# Fitting a nanobody to an acidic helix on a Massilia DUF3168 protein

A helix lined with glutamates is an awkward surface to bind. Carboxylates are well solvated, so a binder that covers them has to replace the lost water with hydrogen bonds or salt bridges, while also fitting the nonpolar side chains between them. That was the problem posed by this site on a DUF3168 domain-containing protein from Massilia.

Target sequence, possibly a single domain of the protein: MTPHEQIRLVLGELAGGRVFPGIADAGTPTPYVTFQVIGGPPINFITGEVPAKRFMRVQINVWSDTSIEAFEVVEQVENAFHAEKVLQMEVLTNPSDTYDELTEHRGAMQEFQLFL

Starting nanobody (VHH): QVQLVESGGGLVQPGGSLRLSCAASGSDVSDYGHGWYRQAPGKQRELVAHITKRGYAQYADSVKGRFTISRDNAKNTVYLQMNSLKPEDTAVYYCNEVPFEYGPSGRLSYRGGKSWGQGTQVTVSS

This is the structural model for those sequences.
């Protein structure tokens, strides 16, 4: 299962299932979640083997008509990652406000380290 | 039946401080996010500050660095500490629960709006 598929599976029912890698389709109802896997520390085995899993930095964005809803939903993302112990989640940032000029949606952004 | 009662307002000079209280009964403040809102005469009610169940806070740009939202679960009370008050902060201040919840099926559902209380007046004037 790819890192993107694992994230989508864990977040599955949040925001009515509107959870997308990268970008959401035009006209997607709020709230919805987009995410990016933005790298992470490499694991280098002394034998030169490629690891099956690695720690990755994941940016989560929640988009809504209101900032208050976006913040509340991103807290549910944190709860979902925390509940899935195999992910070994660490919170890297507190939630912060963001804004999408194209859709005019309010955003809440938070970053996590996940073992994928 | 949930009731939220605002208090702590008053008249202060510019640069002064006030601490507003939002005392809850009929629900635990730890079960929901909460917001402080304000409404000046002739203006729409606006969000000032919001605190989530985990304690993450966000603020309107006009109050960042001056106001702090907090929660005391033992007293069942949400607070707004207002420092460096300006005449533009003059308004009636209200608190309310976030109007939605995360259901047991993992779906977000809207609970409908709560009635607004009477609020507490803050007046910043020399």
């Amino acid at each position: 299962m790819t890192p993107h598929e694992q994230i989508r599976l864990v977040l599955g029912e949040l925001a009515g299932g509107r959870v997308f890698p990268g970008i959401a389709d035009a006209g997607t109802p709020t709230p919805y979640v987009t995410f990016q896997v933005i790298g992470g520390p490499p694991i280098n085995f002394i034998t030169g083997e490629v690891p099956a899993k690695r720690f990755m930095r994941v940016q989560i964005n929640v988009w809504s008509d209101t900032s208050i809803e976006a913040f509340e939903v991103v807290e549910q993302v944190e709860n979902a990652f925390h509940a899935e112990k195999v992910l070994q989640m660490e919170v890297l940032t507190n939630p912060s406000d963001t804004y999408d000029e194209l859709t005019e949606h309010r955003g809440a952004m938070q970053e996590f380290q996940l073992f994928l | 039946q949930v009731q939220l009662v605002e208090s702590g307002g008053g008249l202060v000079q510019p640069g002064g401080s006030l601490r507003l209280s939002c005392a809850a009964s009929g629900s635990d403040v730890s079960d929901y996010g909460h917001g402080w809102y304000r409404q000046a005469p002739g203006k729409q009610r606006e969000l000032v500050a919001h605190i989530t169940k985990r304690g993450y806070a966000q603020y309107a740009d006009s109050v960042k660095g001056r106001f702090t939202i907090s929660r005391d679960n033992a007293k069942n009370t949400v607070y707004l500490q207002m420092n460096s008050l300006k005449p533009e902060d003059t308004a009636v201040y209200y608190c309310n629960e976030v109007p939605f919840e995360y259901g047991p099926s993992g779906r977000l559902s809207y609970r409908g709006g709560k009635s607004w209380g009477q609020g507490t007046q803050v007046t910043v004037s020399s």

All structures and binding effects here were computed, and none was tested experimentally. Residues are numbered sequentially along each chain, not by an antibody scheme.

In the starting model, the nanobody's CDR2 met target Phe71, Glu75 and Glu78, while CDR3 lay over target Glu69, Glu72 and Gln76. Every mutation below was made in the binder, and each step was compared with the current lead, initially the starting design.

## Step 1: Arg107Thr + Leu108Ile

In CDR3, Arg107 only grazed target Glu13, while Leu108 packed against target Pro31 and Glu69. The modelled interaction got much weaker. No reliable pose emerged, so there were no new contacts to inspect. Losing a positive charge near an acidic surface may have hurt, as may placing adjacent beta-branched residues in the loop.

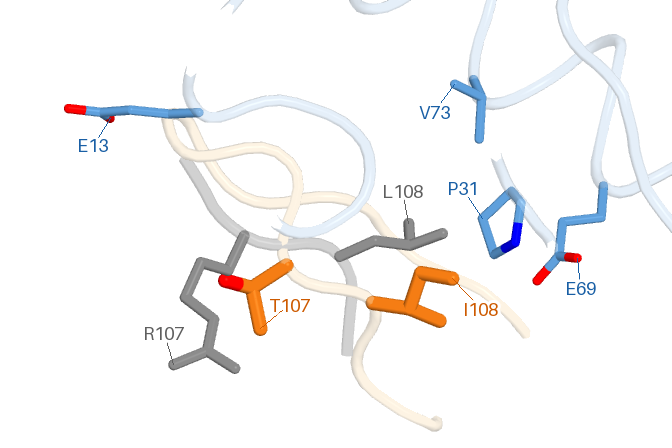
Arg107Thr + Leu108Ile near target Glu13, Pro31 and Glu69, with old side chains in gray, new ones in orange and target residues in blue. In every panel, a dashed line is a polar contact in that particular model; the text goes by what most predictions agree on, which may be fewer bonds.

## Step 2: Arg54Thr + Gln58Tyr

CDR2's Arg54 formed a salt bridge with target Glu78 and hydrogen bonds to Asn79 and, through its backbone, Glu75. Gln58 rested on target Ser67 and Phe71 and hydrogen-bonded to Asp97. The pair was computed to be strongly unfavorable, and the binder could not be placed with confidence. Threonine lacks arginine's reach and charge, and tyrosine may have been too bulky at 58.

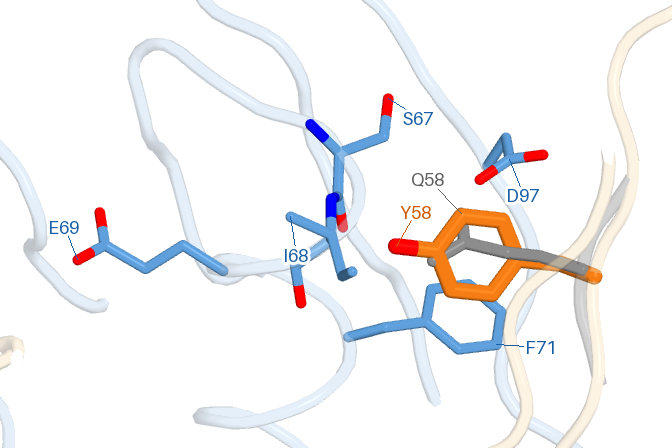
Gln58Tyr, laid onto the earlier design's pose, beside target Ser67, Phe71 and Asp97.

## Step 3: Gln58Ala + Tyr110Leu

Gln58 again started on target Ser67, Phe71 and Asp97, while CDR3's Tyr110 hydrogen-bonded to target Glu69. The modelled interaction got stronger, and this variant became the current lead.

The pose shifted, with Ala58 packing on target Ser67, Ile68 and Phe71, and Leu110 on Ile68. Binder Asp61 gained a salt bridge to target Arg106, binder Lys64 a hydrogen bond to Ser67, and the binder's Ser105 backbone one to Arg18. Binder His50 lost its hydrogen bond to Glu72, and Val98 lost its packing. A smaller residue at 58 plausibly let the framework settle closer, though this step did not separate the mutations.

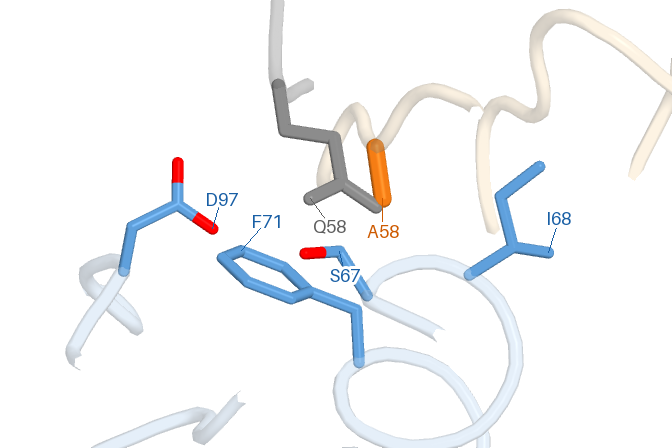
Gln58Ala with target Ser67, Ile68, Phe71 and Asp97.

## Step 4: Tyr102Met + Arg111Lys

In this lead's CDR3, Tyr102 brushed target Leu14, Ala15 and Val73, and Arg111 had no lasting contact. The mutations were predicted to destabilize the complex severely. Met102 just reached Ala15, Lys111 stayed clear, and binder Lys53 lost its backbone hydrogen bond to target Glu75. Such light local contacts did not explain so large a loss.

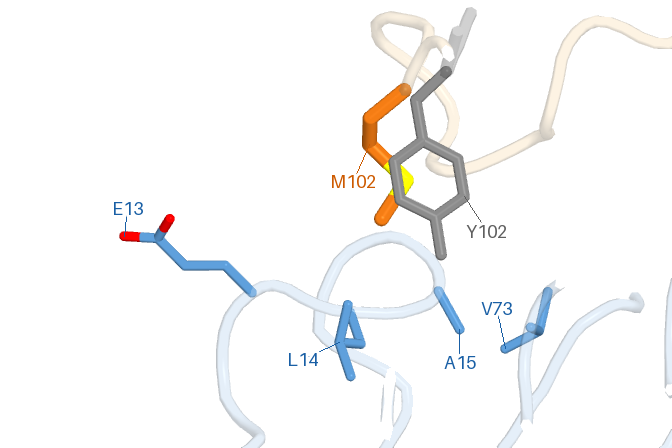
Tyr102Met near target Leu14, Ala15 and Val73.

## Step 5: Tyr56Phe + Tyr59Phe

In CDR2, Tyr56 hydrogen-bonded to target Glu78 and Gln110 and packed on Asn94 and Pro95, while Tyr59 skimmed Ser67 and Ile68. Removing both hydroxyls made the modelled interaction far weaker, leaving no trustworthy pose. Position 56 was the likelier cause, since phenylalanine keeps the ring but cannot make those hydrogen bonds.

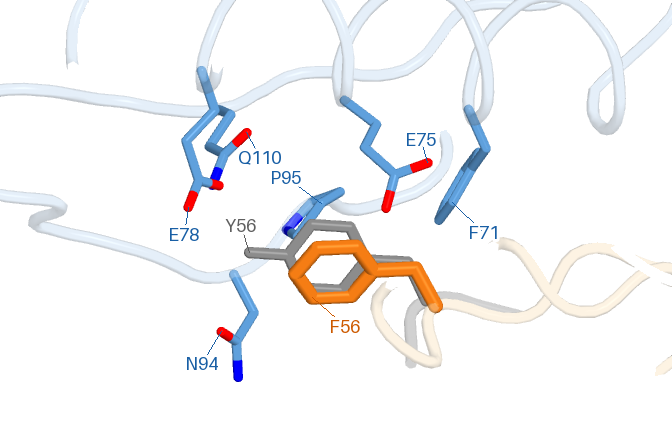
Tyr56Phe among target Glu78, Asn94, Pro95 and Gln110.

## Step 6: Pro99Thr + Arg111Lys

Neither Pro99 nor Arg111, both in CDR3, touched the target consistently. The pair was computed to be favorable and was carried forward as the current lead. The new residues made no steady contacts either, and binder His50 stopped packing on target Glu72, so contacts at the mutated positions did not explain the gain. Replacing proline may have freed the loop to sit differently.

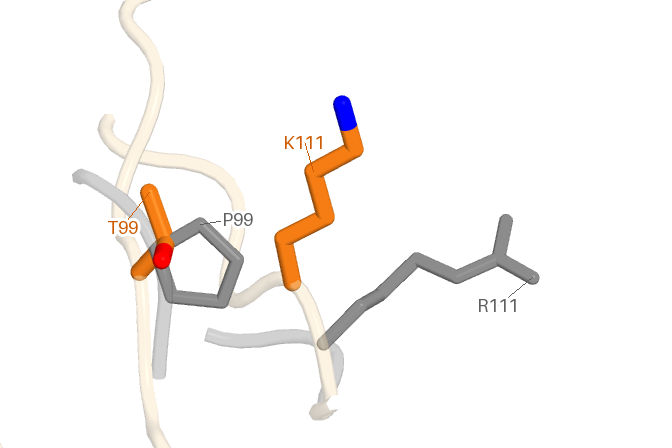
Pro99Thr + Arg111Lys, with no target residue close enough to be drawn.

## Step 7: Tyr102Ser + Arg107Tyr

Tyr102 now packed on target Leu14 and Gln76 and hydrogen-bonded to Gln76 and the Ala15 backbone. Arg107 formed salt bridges with target Asp65 and Glu69, hydrogen-bonded to Thr30 and packed on Pro31. The modelled interaction got weaker. Neither replacement held on to the target, and binder Ala58 and Leu108 lost some packing. Serine was probably too short, and tyrosine offered the carboxylates no countercharge.

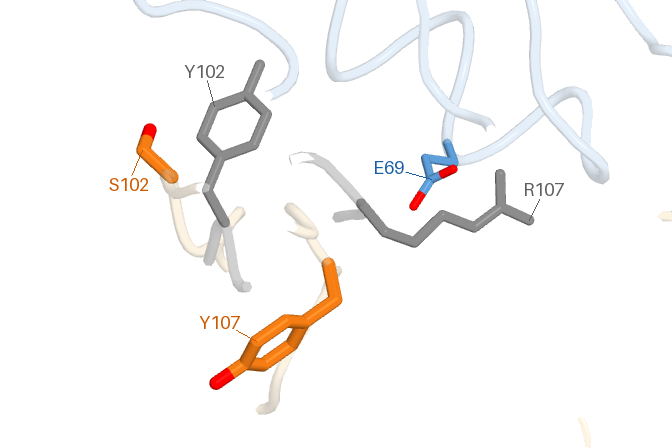
Tyr102Ser + Arg107Tyr near target Glu69, with the old binder laid onto the new pose.

## Step 8: Tyr59Phe + Leu108Arg

Tyr59 lay at the edge of target Ser67 and Ile68. Leu108 packed on target Glu69, Glu72 and Val73, with a backbone hydrogen bond to Glu69. This combination was predicted to destabilize the complex greatly.

Phe59 sat much as tyrosine had, but Arg108 packed on Gln76 instead, forming no salt bridge, and binder Tyr102 lost its hold on Gln76. Even among glutamates, this position seemed to suit a nonpolar side chain that could cover Val73.

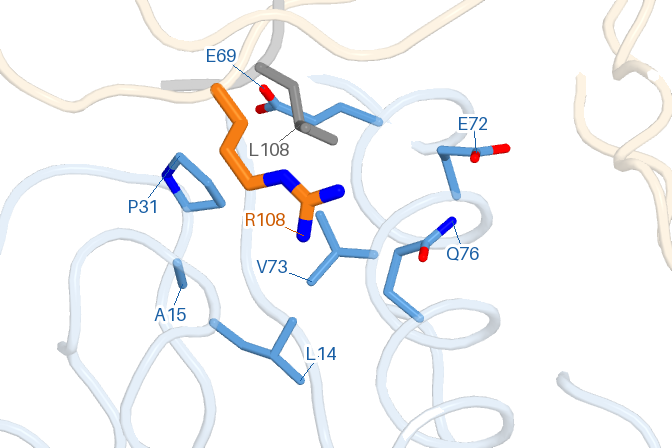
Leu108Arg with target Glu69, Glu72, Val73 and Gln76.

## Step 9: Phe100Gly + Gly106Arg

Within CDR3, Phe100 lay against target Glu72, and Gly106 passed lightly by target Ala15, Gly16, Arg18 and Pro31. The result was computed to be highly unfavorable. Gly100 hardly reached the helix, the new arginine packed on Gly16, and binder Ser105 lost its backbone hydrogen bond to Arg18. The missing ring may have left a gap, while a large cation near Arg18 may have displaced the loop.

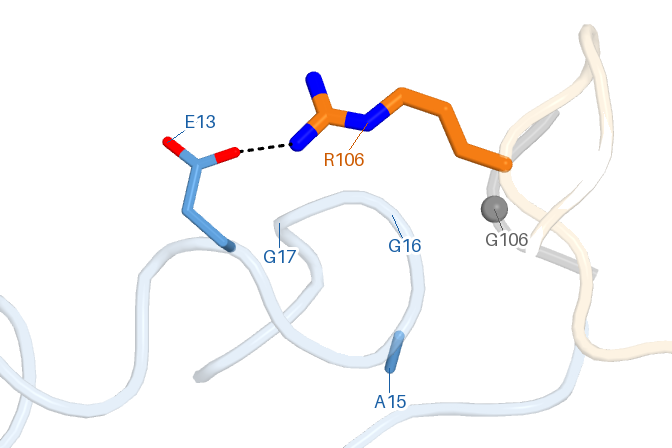
Gly106Arg beside target Glu13, Ala15, Gly16 and Gly17.

## Step 10: Tyr56Trp + Gly106Lys

Tyr56 linked target Glu78 and Gln110 while resting on Asn94 and Pro95, and Gly106 sat close to the target loop around Gly16. Here the modelled interaction weakened sharply, and no dependable pose was found. Tryptophan cannot reproduce the geometry of tyrosine's hydroxyl, and lysine again put bulk and positive charge near target Arg18. Either could have been responsible.

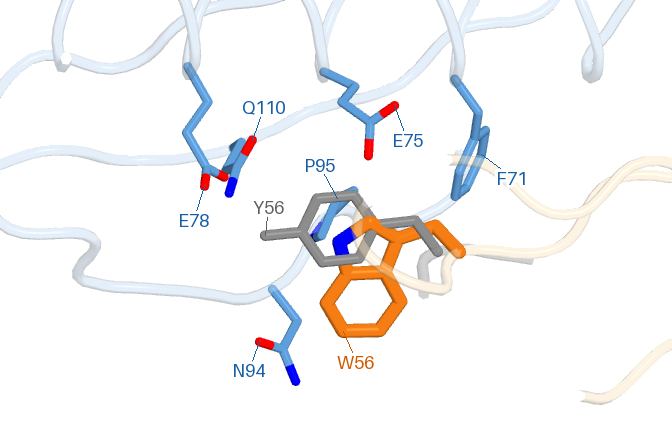
Tyr56Trp near target Glu78, Asn94, Pro95 and Gln110.

## Step 11: Phe100Leu + Tyr102His

Phe100 covered target Glu72, and Tyr102 spanned target Leu14, Ala15 and Gln76. The swaps were predicted to destabilize the complex substantially. Leu100 packed on Glu72, Val73 and Gln76, but His102 had no persistent contact, and binder Ala58 and Leu108 lost some packing. Broader contact at 100 apparently could not make up for losing the tyrosine's reach.

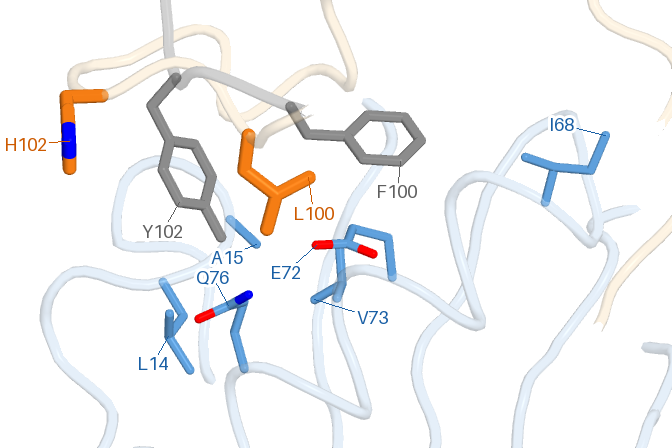
Phe100Leu + Tyr102His with target Leu14, Glu72, Val73 and Gln76.

## Step 12: Tyr56Arg + Ser105Asn

Tyr56 hydrogen-bonded to target Glu78 and Gln110, and CDR3's Ser105 used its backbone to bond to target Arg18. The pair was computed to be unfavorable.

Arg56 made salt bridges to Glu75 and Glu78, hydrogen-bonded to Asn94 and packed on Pro95. Asn105, however, only grazed Gly16. Although binder Gly106 gained a backbone hydrogen bond there, Tyr102 let go of Gln76 and Leu108 stopped packing on Glu69. The CDR3 losses, or the cost of desolvating the new charge, may have outweighed the salt bridges.

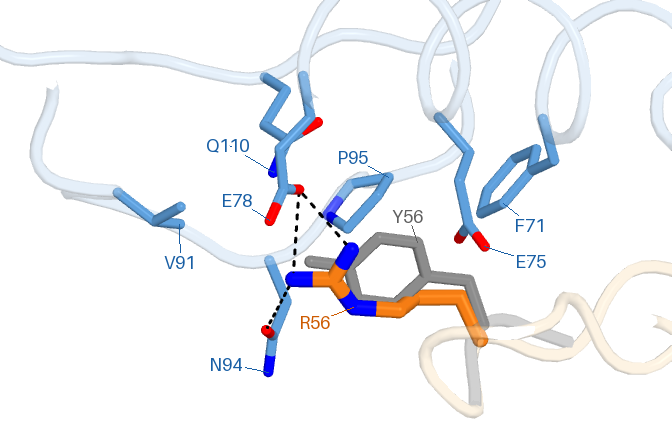
Tyr56Arg with target Glu75, Glu78, Asn94 and Pro95.

## Step 13: Leu110Tyr + Lys111Arg

These mutations restored the starting residues at positions where the current lead had no steady target contact. The modelled interaction was essentially unchanged, and the lead was kept. Tyr110 and Arg111 also stayed off the target, which suggested that the earlier gains came mainly from Gln58Ala and Pro99Thr.

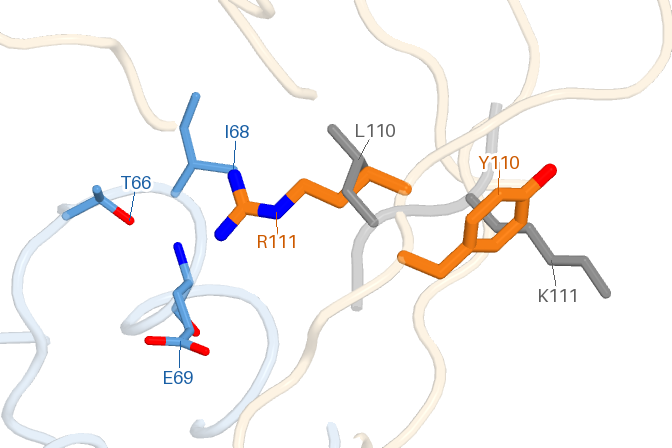
Leu110Tyr + Lys111Arg near target Thr66, Ile68 and Glu69.

## Step 14: Tyr59Ile + Arg107Trp

Tyr59 made only glancing contact with target Ser67 and Ile68, whereas Arg107 tied together target Thr30, Asp65 and Glu69. The computed effect was strongly unfavorable, with no convincing pose. Tryptophan could not replace the salt bridges, and isoleucine may have disturbed the strand next to binder Ala58.

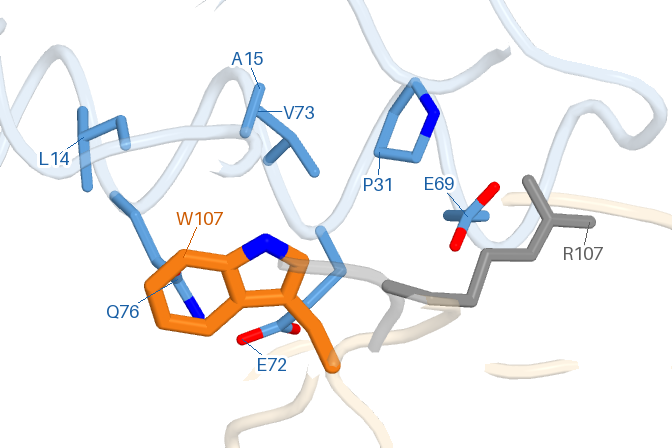
Arg107Trp, laid onto the earlier design's pose, near target Pro31, Glu69 and Val73.

## Step 15: Tyr56Trp + Tyr102His

Both tyrosines combined packing with hydrogen bonds, Tyr56 bonding to target Glu78 and Gln110, and Tyr102 to target Ala15 and Gln76. The modelled interaction became much weaker. Trp56 packed on Phe71 and Pro95, and His102 on Leu14, but neither made hydrogen bonds. An aromatic ring alone appeared not to be enough.

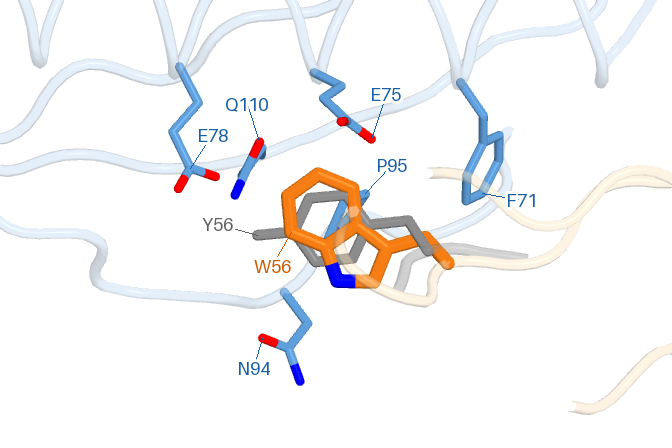
Tyr56Trp with target Phe71, Glu78, Pro95 and Gln110.

## The resulting design

The best design came from step 6 and carried Gln58Ala + Pro99Thr + Tyr110Leu + Arg111Lys. Its modelled interaction was much stronger than that of the start, although the predicted interface was only moderately confident.

Final sequence: QVQLVESGGGLVQPGGSLRLSCAASGSDVSDYGHGWYRQAPGKQRELVAHITKRGYAAYADSVKGRFTISRDNAKNTVYLQMNSLKPEDTAVYYCNEVTFEYGPSGRLSLKGGKSWGQGTQVTVSS

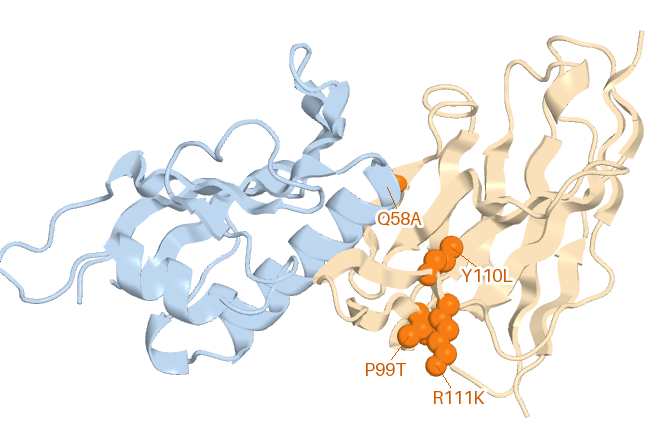
The whole final complex, with the target in pale blue, the binder in pale orange and side chains that differ from the start as orange spheres.

## What the target wants from a binder

The predictions favored long cationic side chains placed where they could reach carboxylates: binder Arg54 at target Glu78, and binder Arg107 at target Asp65 and Glu69. Binder residues 52 to 54 supplied hydrogen bonds to target Glu75, and framework Asp61 and Lys64 paired with target Arg106 and Asp97. Tyrosines at binder positions 56 and 102 held opposite sides of the helix, each combining packing with hydrogen bonds.

Between these polar anchors, the models favored nonpolar fit: a small residue at binder 58 against target Ile68 and Phe71, Phe100 over target Glu72, and Leu108 over target Val73. Threonine was apparently preferred to proline at binder 99, while 110 and 111 tolerated the alternatives tried.

Since mutations came in pairs, the cautions are inferences. The predictions argued against replacing the anchoring arginines and tyrosines, altering Tyr59, or adding positive charge at binder 106 or 108 simply because the target surface is acidic.